Side-chain replacements in a nanobody directed at the toxin RelE

The site on the bacterial addiction module toxin RelE posed a mixed chemical problem. Isoleucine and leucine side chains from a strand and neighboring helices lay among lysines, arginines and acidic residues, so a binder had to cover nonpolar surface while accommodating the surrounding charges.

Target sequence: MYEIIIKKSALKELRNIPKTLRLQIITKIDELASDLRPQGVKKLESSKNDYRIRVGDFRIVYQIYDDRLIIDVIKVAHRREVYKNK

Starting nanobody: QLQLQESGPGLVKPSETLSLTCTVSGGSVSDDDYIWSWIRQPPGKGLEWIGHIFDSDITFYNPSLENRVTISVDTSKNQFSLKLSSVTAADTAVYYCARDVEVEGGPAEIDYRGQGTLVTVSS

Computed backbone of the complex, before any changes:
Amino acid sequence: MYEIIIKKSALKELRNIPKTLRLQIITKIDELASDLRPQGVKKLESSKNDYRIRVGDFRIVYQIYDDRLIIDVIKVAHRREVYKNK
Amino acid sequence: QLQLQESGPGLVKPSETLSLTCTVSGGSVSDDDYIWSWIRQPPGKGLEWIGHIFDSDITFYNPSLENRVTISVDTSKNQFSLKLSSVTAADTAVYYCARDVEVEGGPAEIDYRGQGTLVTVSS
Repeated sequence: MYEIIIKKSALKELRNIPKTLRLQIITKIDELASDLRPQGVKKLESSKNDYRIRVGDFRIVYQIYDDRLIIDVIKVAHRREVYKNK
Repeated sequence: QLQLQESGPGLVKPSETLSLTCTVSGGSVSDDDYIWSWIRQPPGKGLEWIGHIFDSDITFYNPSLENRVTISVDTSKNQFSLKLSSVTAADTAVYYCARDVEVEGGPAEIDYRGQGTLVTVSS
């Protein structure tokens, strides 16, 4: 079973999301512990170990550490934040 | 110096709730730079994470325990707590509280851990 850990910066973004949507995102993050690569996941080509899932208008970026059985959530961002003019 | 100390009953009857408290000294449980964790080691087995609490509020739990576990913070006592309901003999273990800190280039790591407390589930 994989541990869920979240970066402080991703945690701050999660805090700013309205409670109902925040709970939906937390539920999807929790599911990663037993389904590392859920349906619809994308492996980001430009990174060494980044995976992305979608929850509504938000994108959740995480890394998988198989040697420690850890999922590290590194980014939670609105889909508009992923455009390059940020 | 930061210290973590587990406390609570060492013996719990089957079907009851296991309740432990971690007292934090030399630091603050409300410090947003840290993650507060519970882990356990059943006899003859490896460490098993139970859950993490972030910002005194946001929790992630081991899916195998998720429906039975609650982790919470009491900032006024500088403590965080574990409740595990409906226990069976399989929940007998040494229980540890821990603090995790962010590290560059990887997931957070434990930097302090309590000495552990044995909880036995028995009639």

Nothing was measured in a laboratory; every structure and outcome was a computed prediction. Numbering is sequential along each chain and follows no antibody scheme. All replacements were in the binder, and each mutant was compared with its parent, the best design up to that point.

The first mutant was F54Y+F60I, in CDR2. F54 had rested against target I5, I6 and L11, and F60 against target I4, I26, I29 and D30. The pair was predicted to make a far weaker binder. The mutant could not be placed reliably on the target, so its contacts offered no explanation.

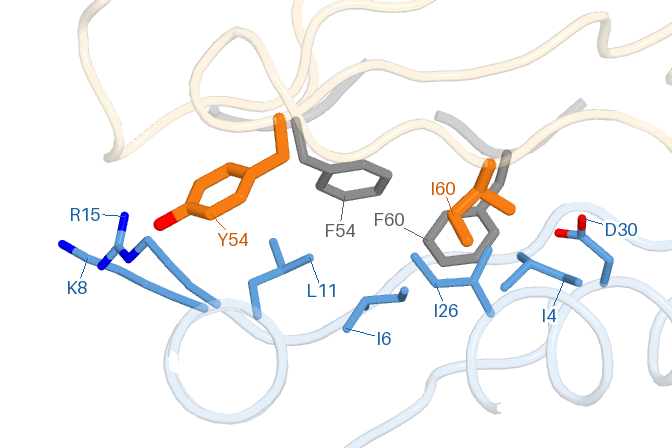
F60I and F54Y near target I4, I6, L11 and I26, with old side chains gray, new ones orange and target residues blue. These views use one predicted model apiece and draw its polar contacts as dashes; a bond that most other predictions lack is treated as absent in the text.

In I35V+T59M, I35 of CDR1 had grazed target I5 and I6, while T59 of CDR2 had no lasting contact. The modelled hold became looser. The binding geometry was uncertain, and such marginal original contacts did not account for the loss.

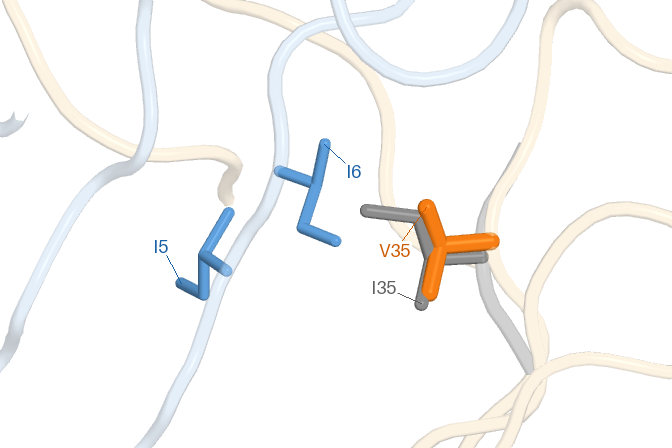
I35V beside target I5 and I6.

G105K+P107A altered CDR3, where G105 had brushed target Y65 and P107 had nestled against target Y65, I70 and D72. Computed association was strongly disfavored relative to the parent, with no dependable complex. Losing the proline ring or the flexible glycine may have reshaped the loop.

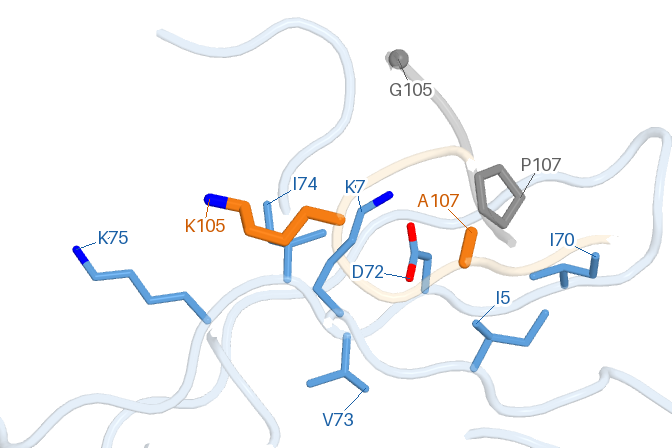
P107A and G105K overlaid on the parent's pose, near target K7, I70 and D72.

G106I+E109Y replaced a CDR3 glycine whose backbone hydrogen-bonded to target K7 and a glutamate that formed a salt bridge with target R68. The mutant was expected to be much the weaker binder, and its position was unresolved. Tyrosine lacks the charge for that bridge, and branched isoleucine may have restricted the backbone.

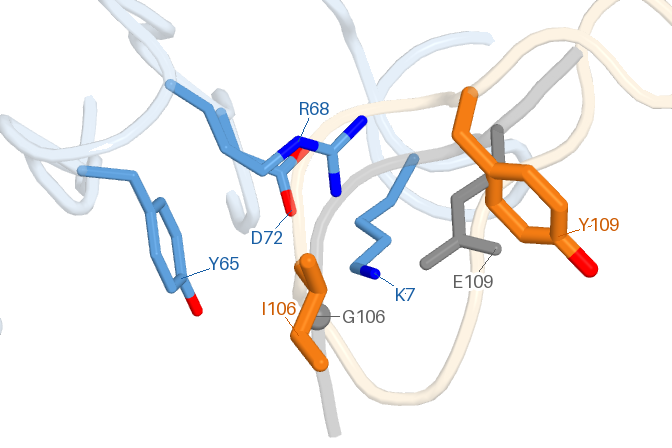
G106I and E109Y overlaid on the parent's pose, near target K7, Y65 and R68.

In D55Y+E102G, D55 of CDR2 had touched target L11 and held target R15 through a salt bridge and a backbone hydrogen bond. E102 of CDR3 had lain against target K7 and hydrogen-bonded to the backbone of K8. The computed verdict was a large loss. No reliable arrangement emerged, but removing two carboxylates beside basic target residues was a plausible cause.

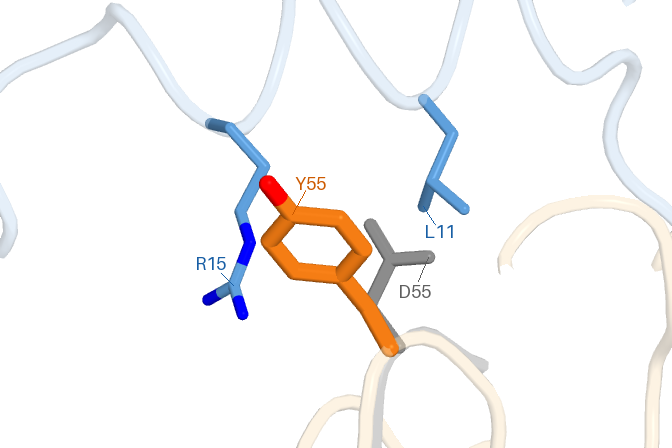
D55Y overlaid on the parent's pose, beside target L11 and R15.

F60M+E102A changed the ring that covered target I4, I26, I29 and D30, along with the glutamate at target K7 and K8. Predicted binding was far weaker, and the new contacts could not be assigned. Alanine cannot make the glutamate's hydrogen bond, although the flexible methionine may also have contributed.

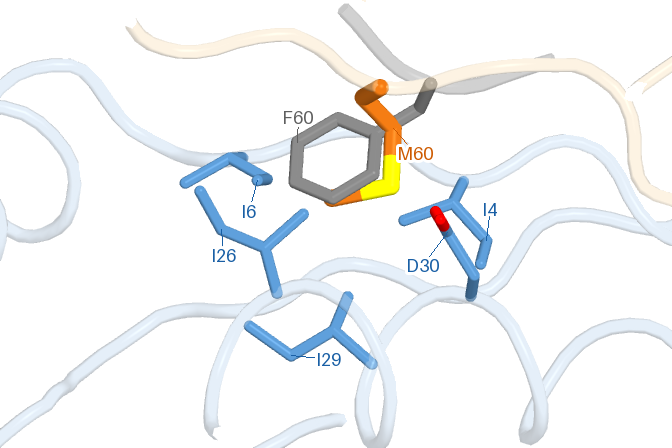
F60M among target I4, I6, I26, I29 and D30.

D33A+E102D involved two partners of target K8: binder D33 had paired with its charge, and E102 had bonded to its backbone. The modelled hold was far looser, with no trustworthy placement. Aspartate keeps the charge of glutamate but may have been too short here, while alanine could not form the salt bridge.

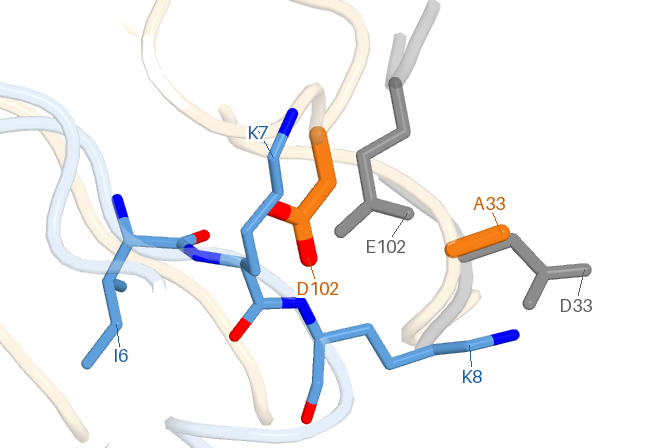
E102D and D33A overlaid on the parent's pose, near target I6, K7 and K8.

I58R+E102D combined the same shortening with a replacement of I58, which had leaned on target L11 and R15. Association was predicted to be strongly disfavored. The complex was poorly defined, but an arginine near target R15 could have added charge repulsion to any cost at binder position 102.

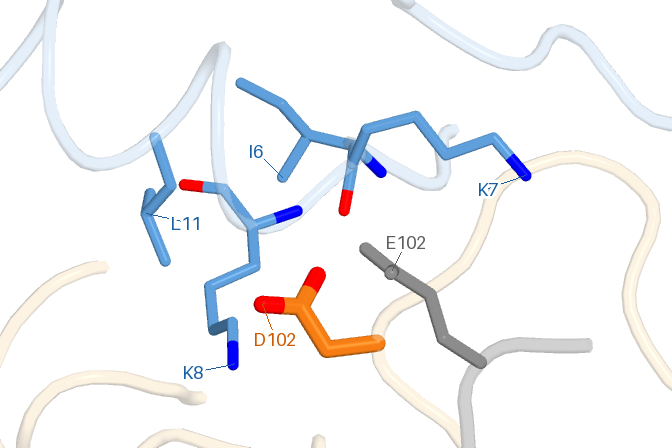
E102D overlaid on the parent's pose, near target K7, K8 and L11.

In Y61S+A108Y, Y61 had only skimmed target D30, whereas A108 had touched target I5 and made a backbone hydrogen bond to R68. This was computed to be the weaker binder by far. No credible binding mode remained, possibly because tyrosine was too large for the alanine's place in CDR3.

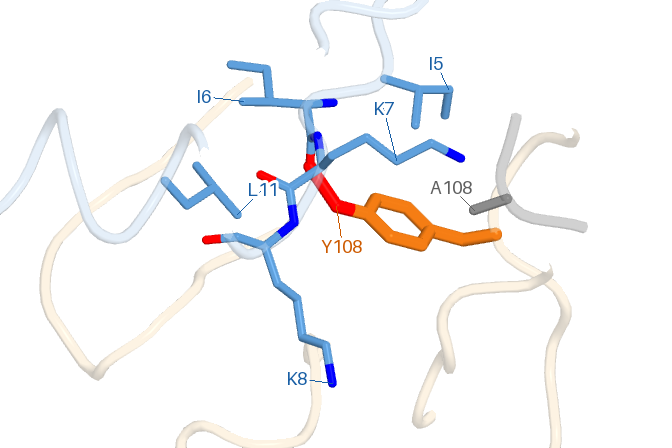
A108Y near target I5, I6, K7 and K8.

E102D+A108P changed the CDR3 residues that met target K7 and K8 and target I5 and R68, respectively. The prediction was a large loss, without a settled geometry. Aspartate's shorter reach was again a candidate, as was proline, which constrains the backbone and removes its amide hydrogen.

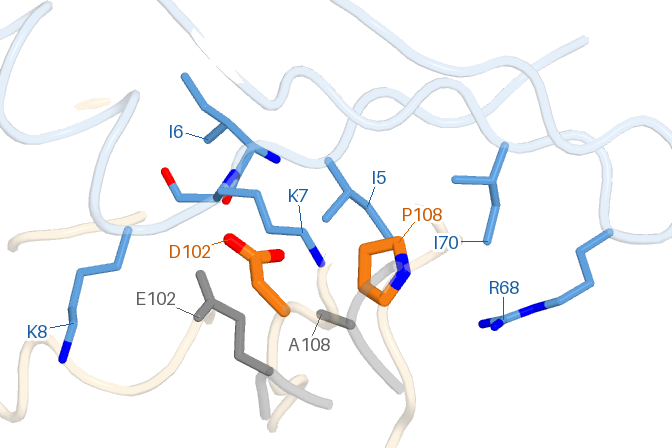
E102D and A108P overlaid on the parent's pose, near target I5, K7, K8 and R68.

F54P+E102R replaced the ring lying on target I5, I6 and L11 and the glutamate beside target K7 and K8. The result was a far weaker predicted binder that could not be positioned with confidence. Proline probably sacrificed nonpolar contact, and arginine would have brought positive charge toward two lysines.

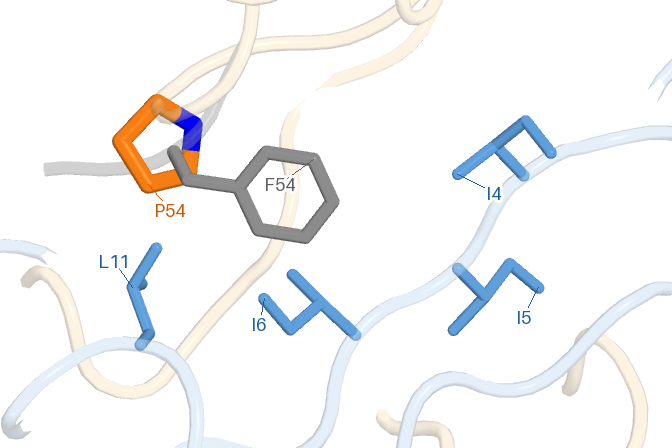
F54P overlaid on the parent's pose, near target I5, I6 and L11.

In F60I+D100Y, F60 had covered target I4, I26, I29 and D30, while D100 of CDR3 had no consistent partner. The modelled hold became far tighter, and this mutant became the parent. I60 fitted against target I4, I6 and I26, and Y100 lay on target E3 and I5, hydrogen-bonding to E3. Elsewhere, binder W49 gained contact with target I4, binder H52 bonded to the I4 backbone, and binder P107 made a backbone hydrogen bond to target R68. Binder E66 also no longer sat near the like charge of target D30. Tyrosine plausibly turned an idle position into an anchor on the target strand, though neither replacement was tested alone.

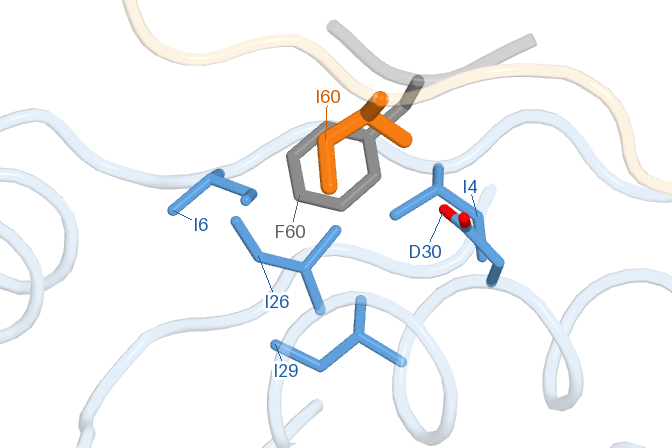
F60I among target I4, I6, I26, I29 and D30.

F54Y+E104P was made in this new parent, where F54 contacted target I6 and L11 and E104 made no persistent contact. Computed association was favored over the parent, and both replacements were carried forward. Y54 kept the ring's contacts and added a hydrogen bond to the backbone of target I6. P104 had no stable partner, and the packing of binder E102 on target K7 and of binder A108 on target I5 fell away. The new bond or a stiffer CDR3 could have supplied the gain. Since F54Y+F60I had fared badly in the starting design, that pair apparently depended on D100Y, E104P or both.

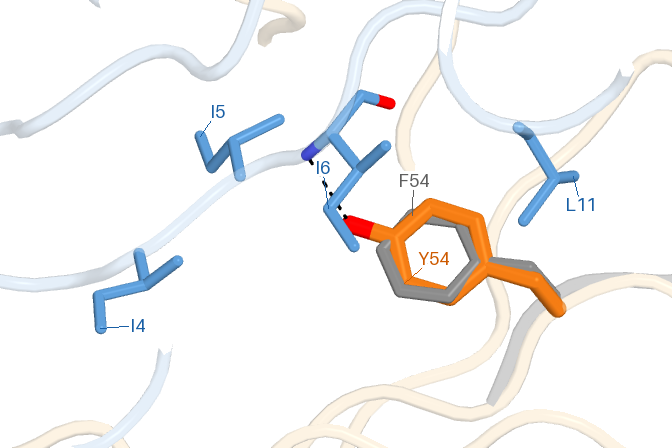
F54Y beside target I4, I5, I6 and L11.

In H52F+P107R, H52 had hydrogen-bonded to target E3 and the I4 backbone, and P107 had sat against target Y65, R68, I70 and D72. The mutant was expected to bind far more weakly, and its orientation was uncertain. Phenylalanine cannot reproduce histidine's hydrogen bonds, and arginine may have been repelled by target R68.

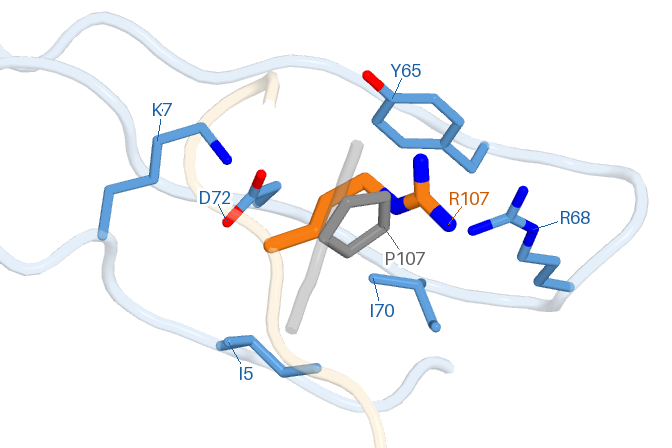
P107R overlaid on the parent's pose, near target Y65, R68, I70 and D72.

D55F+P107M replaced that same proline and the aspartate that touched target L11 and formed a salt bridge with R15. The computed verdict was a loss. F55 still contacted target L11 and R15 but without the bridge, and M107 retained target Y65, R68 and I70 but not D72. Binder E102 regained contact with target K7. Nonpolar bulk apparently did not make up for the lost charge pair or the proline's shape.

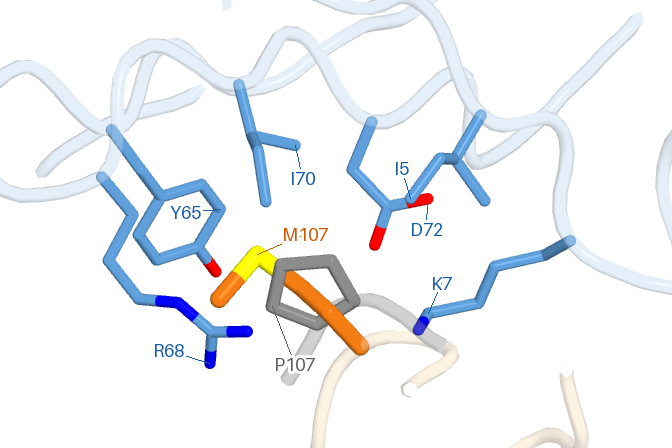
P107M near target Y65, R68, I70 and D72.

In G106K+A108F, G106 had made its backbone hydrogen bond to target K7, and A108 had lightly touched target I5. These replacements left a far weaker predicted binder. K106 preserved the bond and F108 contacted target I5 and K7, but binder E102 lost its bond to the target K8 backbone, and binder W49 lost target Y2. The larger side chains may have shifted the binder, gaining local contact at the expense of the wider fit.

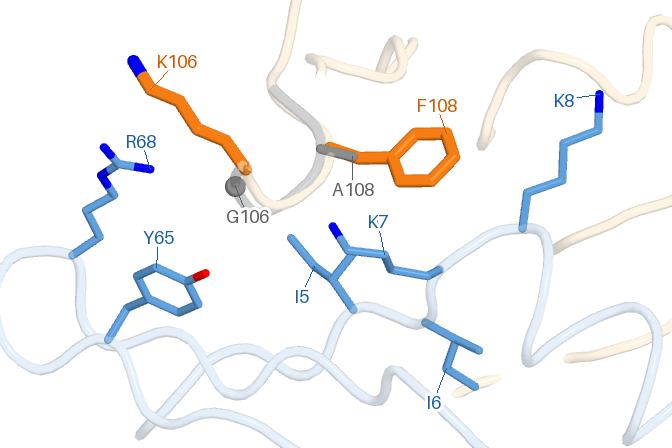
A108F and G106K near target I5, K7, K8 and Y65.

I58Q+E109Y changed the isoleucine against target L11 and R15 and the glutamate paired with target R68. The predicted hold was far looser, and no clear complex formed in the model. Polar glutamine probably suited the leucine less well, and tyrosine gave up the salt bridge.

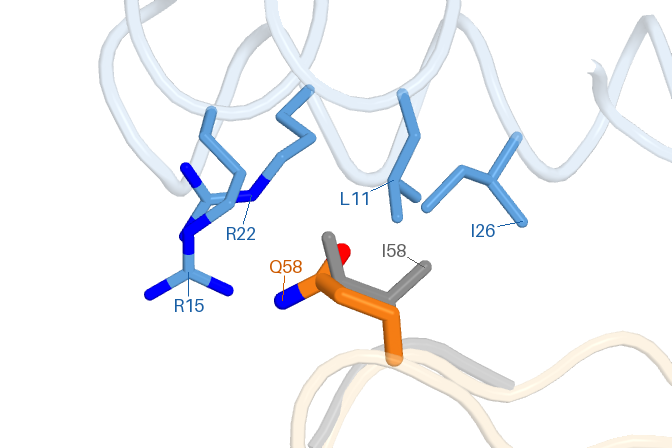
I58Q overlaid on the parent's pose, near target L11, R15, R22 and I26.

In D57S+Y100V, D57 had formed a salt bridge with target R15, while Y100 had bonded to target E3 and covered E3 and I5. Modelled association was strongly disfavored. S57 had no regular contact, and V100 scarcely reached target I5. Binder I58 lost target R15 and binder P107 lost target D72, although binder H52 and E102 picked up target I5 and K7, respectively. The missing bridge, the missing tyrosine or both probably explained the decline.

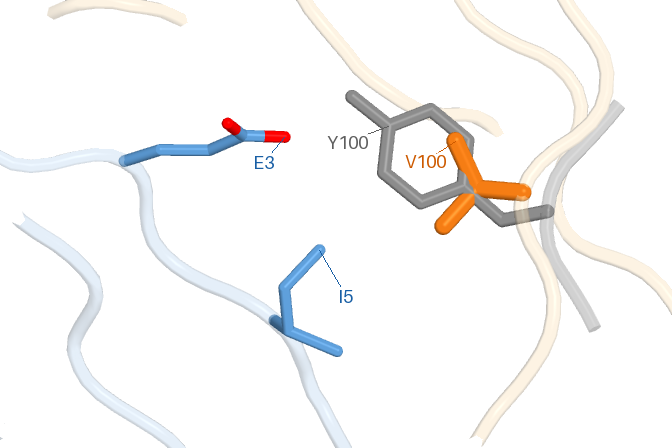
Y100V beside target E3 and I5.

D33T+I35V altered CDR1, where D33 had paired with target K8 and I35 had grazed target I5 and I6. The mutant was predicted to bind about as well as the parent, which was retained. Neither new residue kept a lasting contact, suggesting that this salt bridge and the light isoleucine contacts were dispensable in this background.

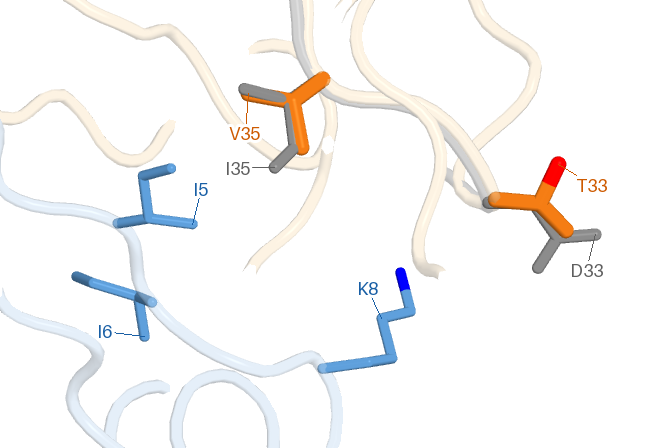
D33T and I35V near target I5, I6 and K8.

The best design overall carried F54Y+F60I+D100Y+E104P. It was predicted to bind far better than the starting nanobody, with moderate confidence in the modelled interface.

Final sequence: QLQLQESGPGLVKPSETLSLTCTVSGGSVSDDDYIWSWIRQPPGKGLEWIGHIYDSDITIYNPSLENRVTISVDTSKNQFSLKLSSVTAADTAVYYCARYVEVPGGPAEIDYRGQGTLVTVSS

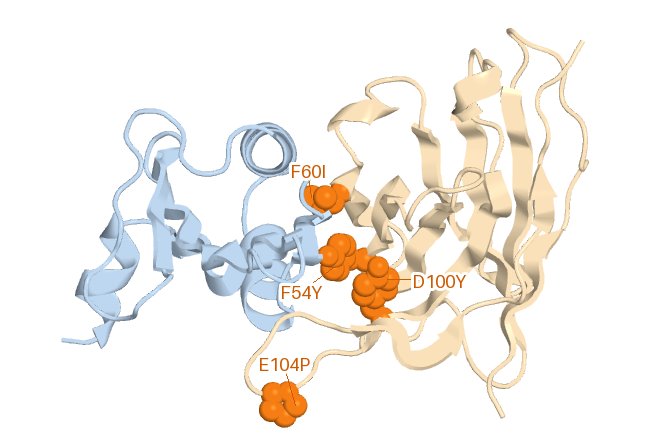
The final complex, with the target pale blue, the binder pale orange and side chains that differ from the start as orange spheres.

The predictions favored a binder that combined nonpolar cover with hydrogen bonds along the target strand from E3 to I6. Binder Y100, Y54 and H52 supplied rings able to hydrogen-bond, while W49, I58 and I60 covered the strand and the adjacent target L11 and I26, and P63 met target M1 and A33. Around this center, the favored designs kept acidic side chains: D55 and D57 for target R15, E109 for target R68, and a full-length glutamate at 102 for the target K8 backbone. They also kept compact G106, P107 and A108 in CDR3.

The changes to avoid, on these predictions, were added bulk at binder positions 106 to 108, a polar or basic residue at 58, loss of hydrogen bonding at 52, and removal or shortening of those acids, whereas binder D33 appeared more tolerant in the final background. Because every mutant carried two replacements, each preference at a single position remained an inference.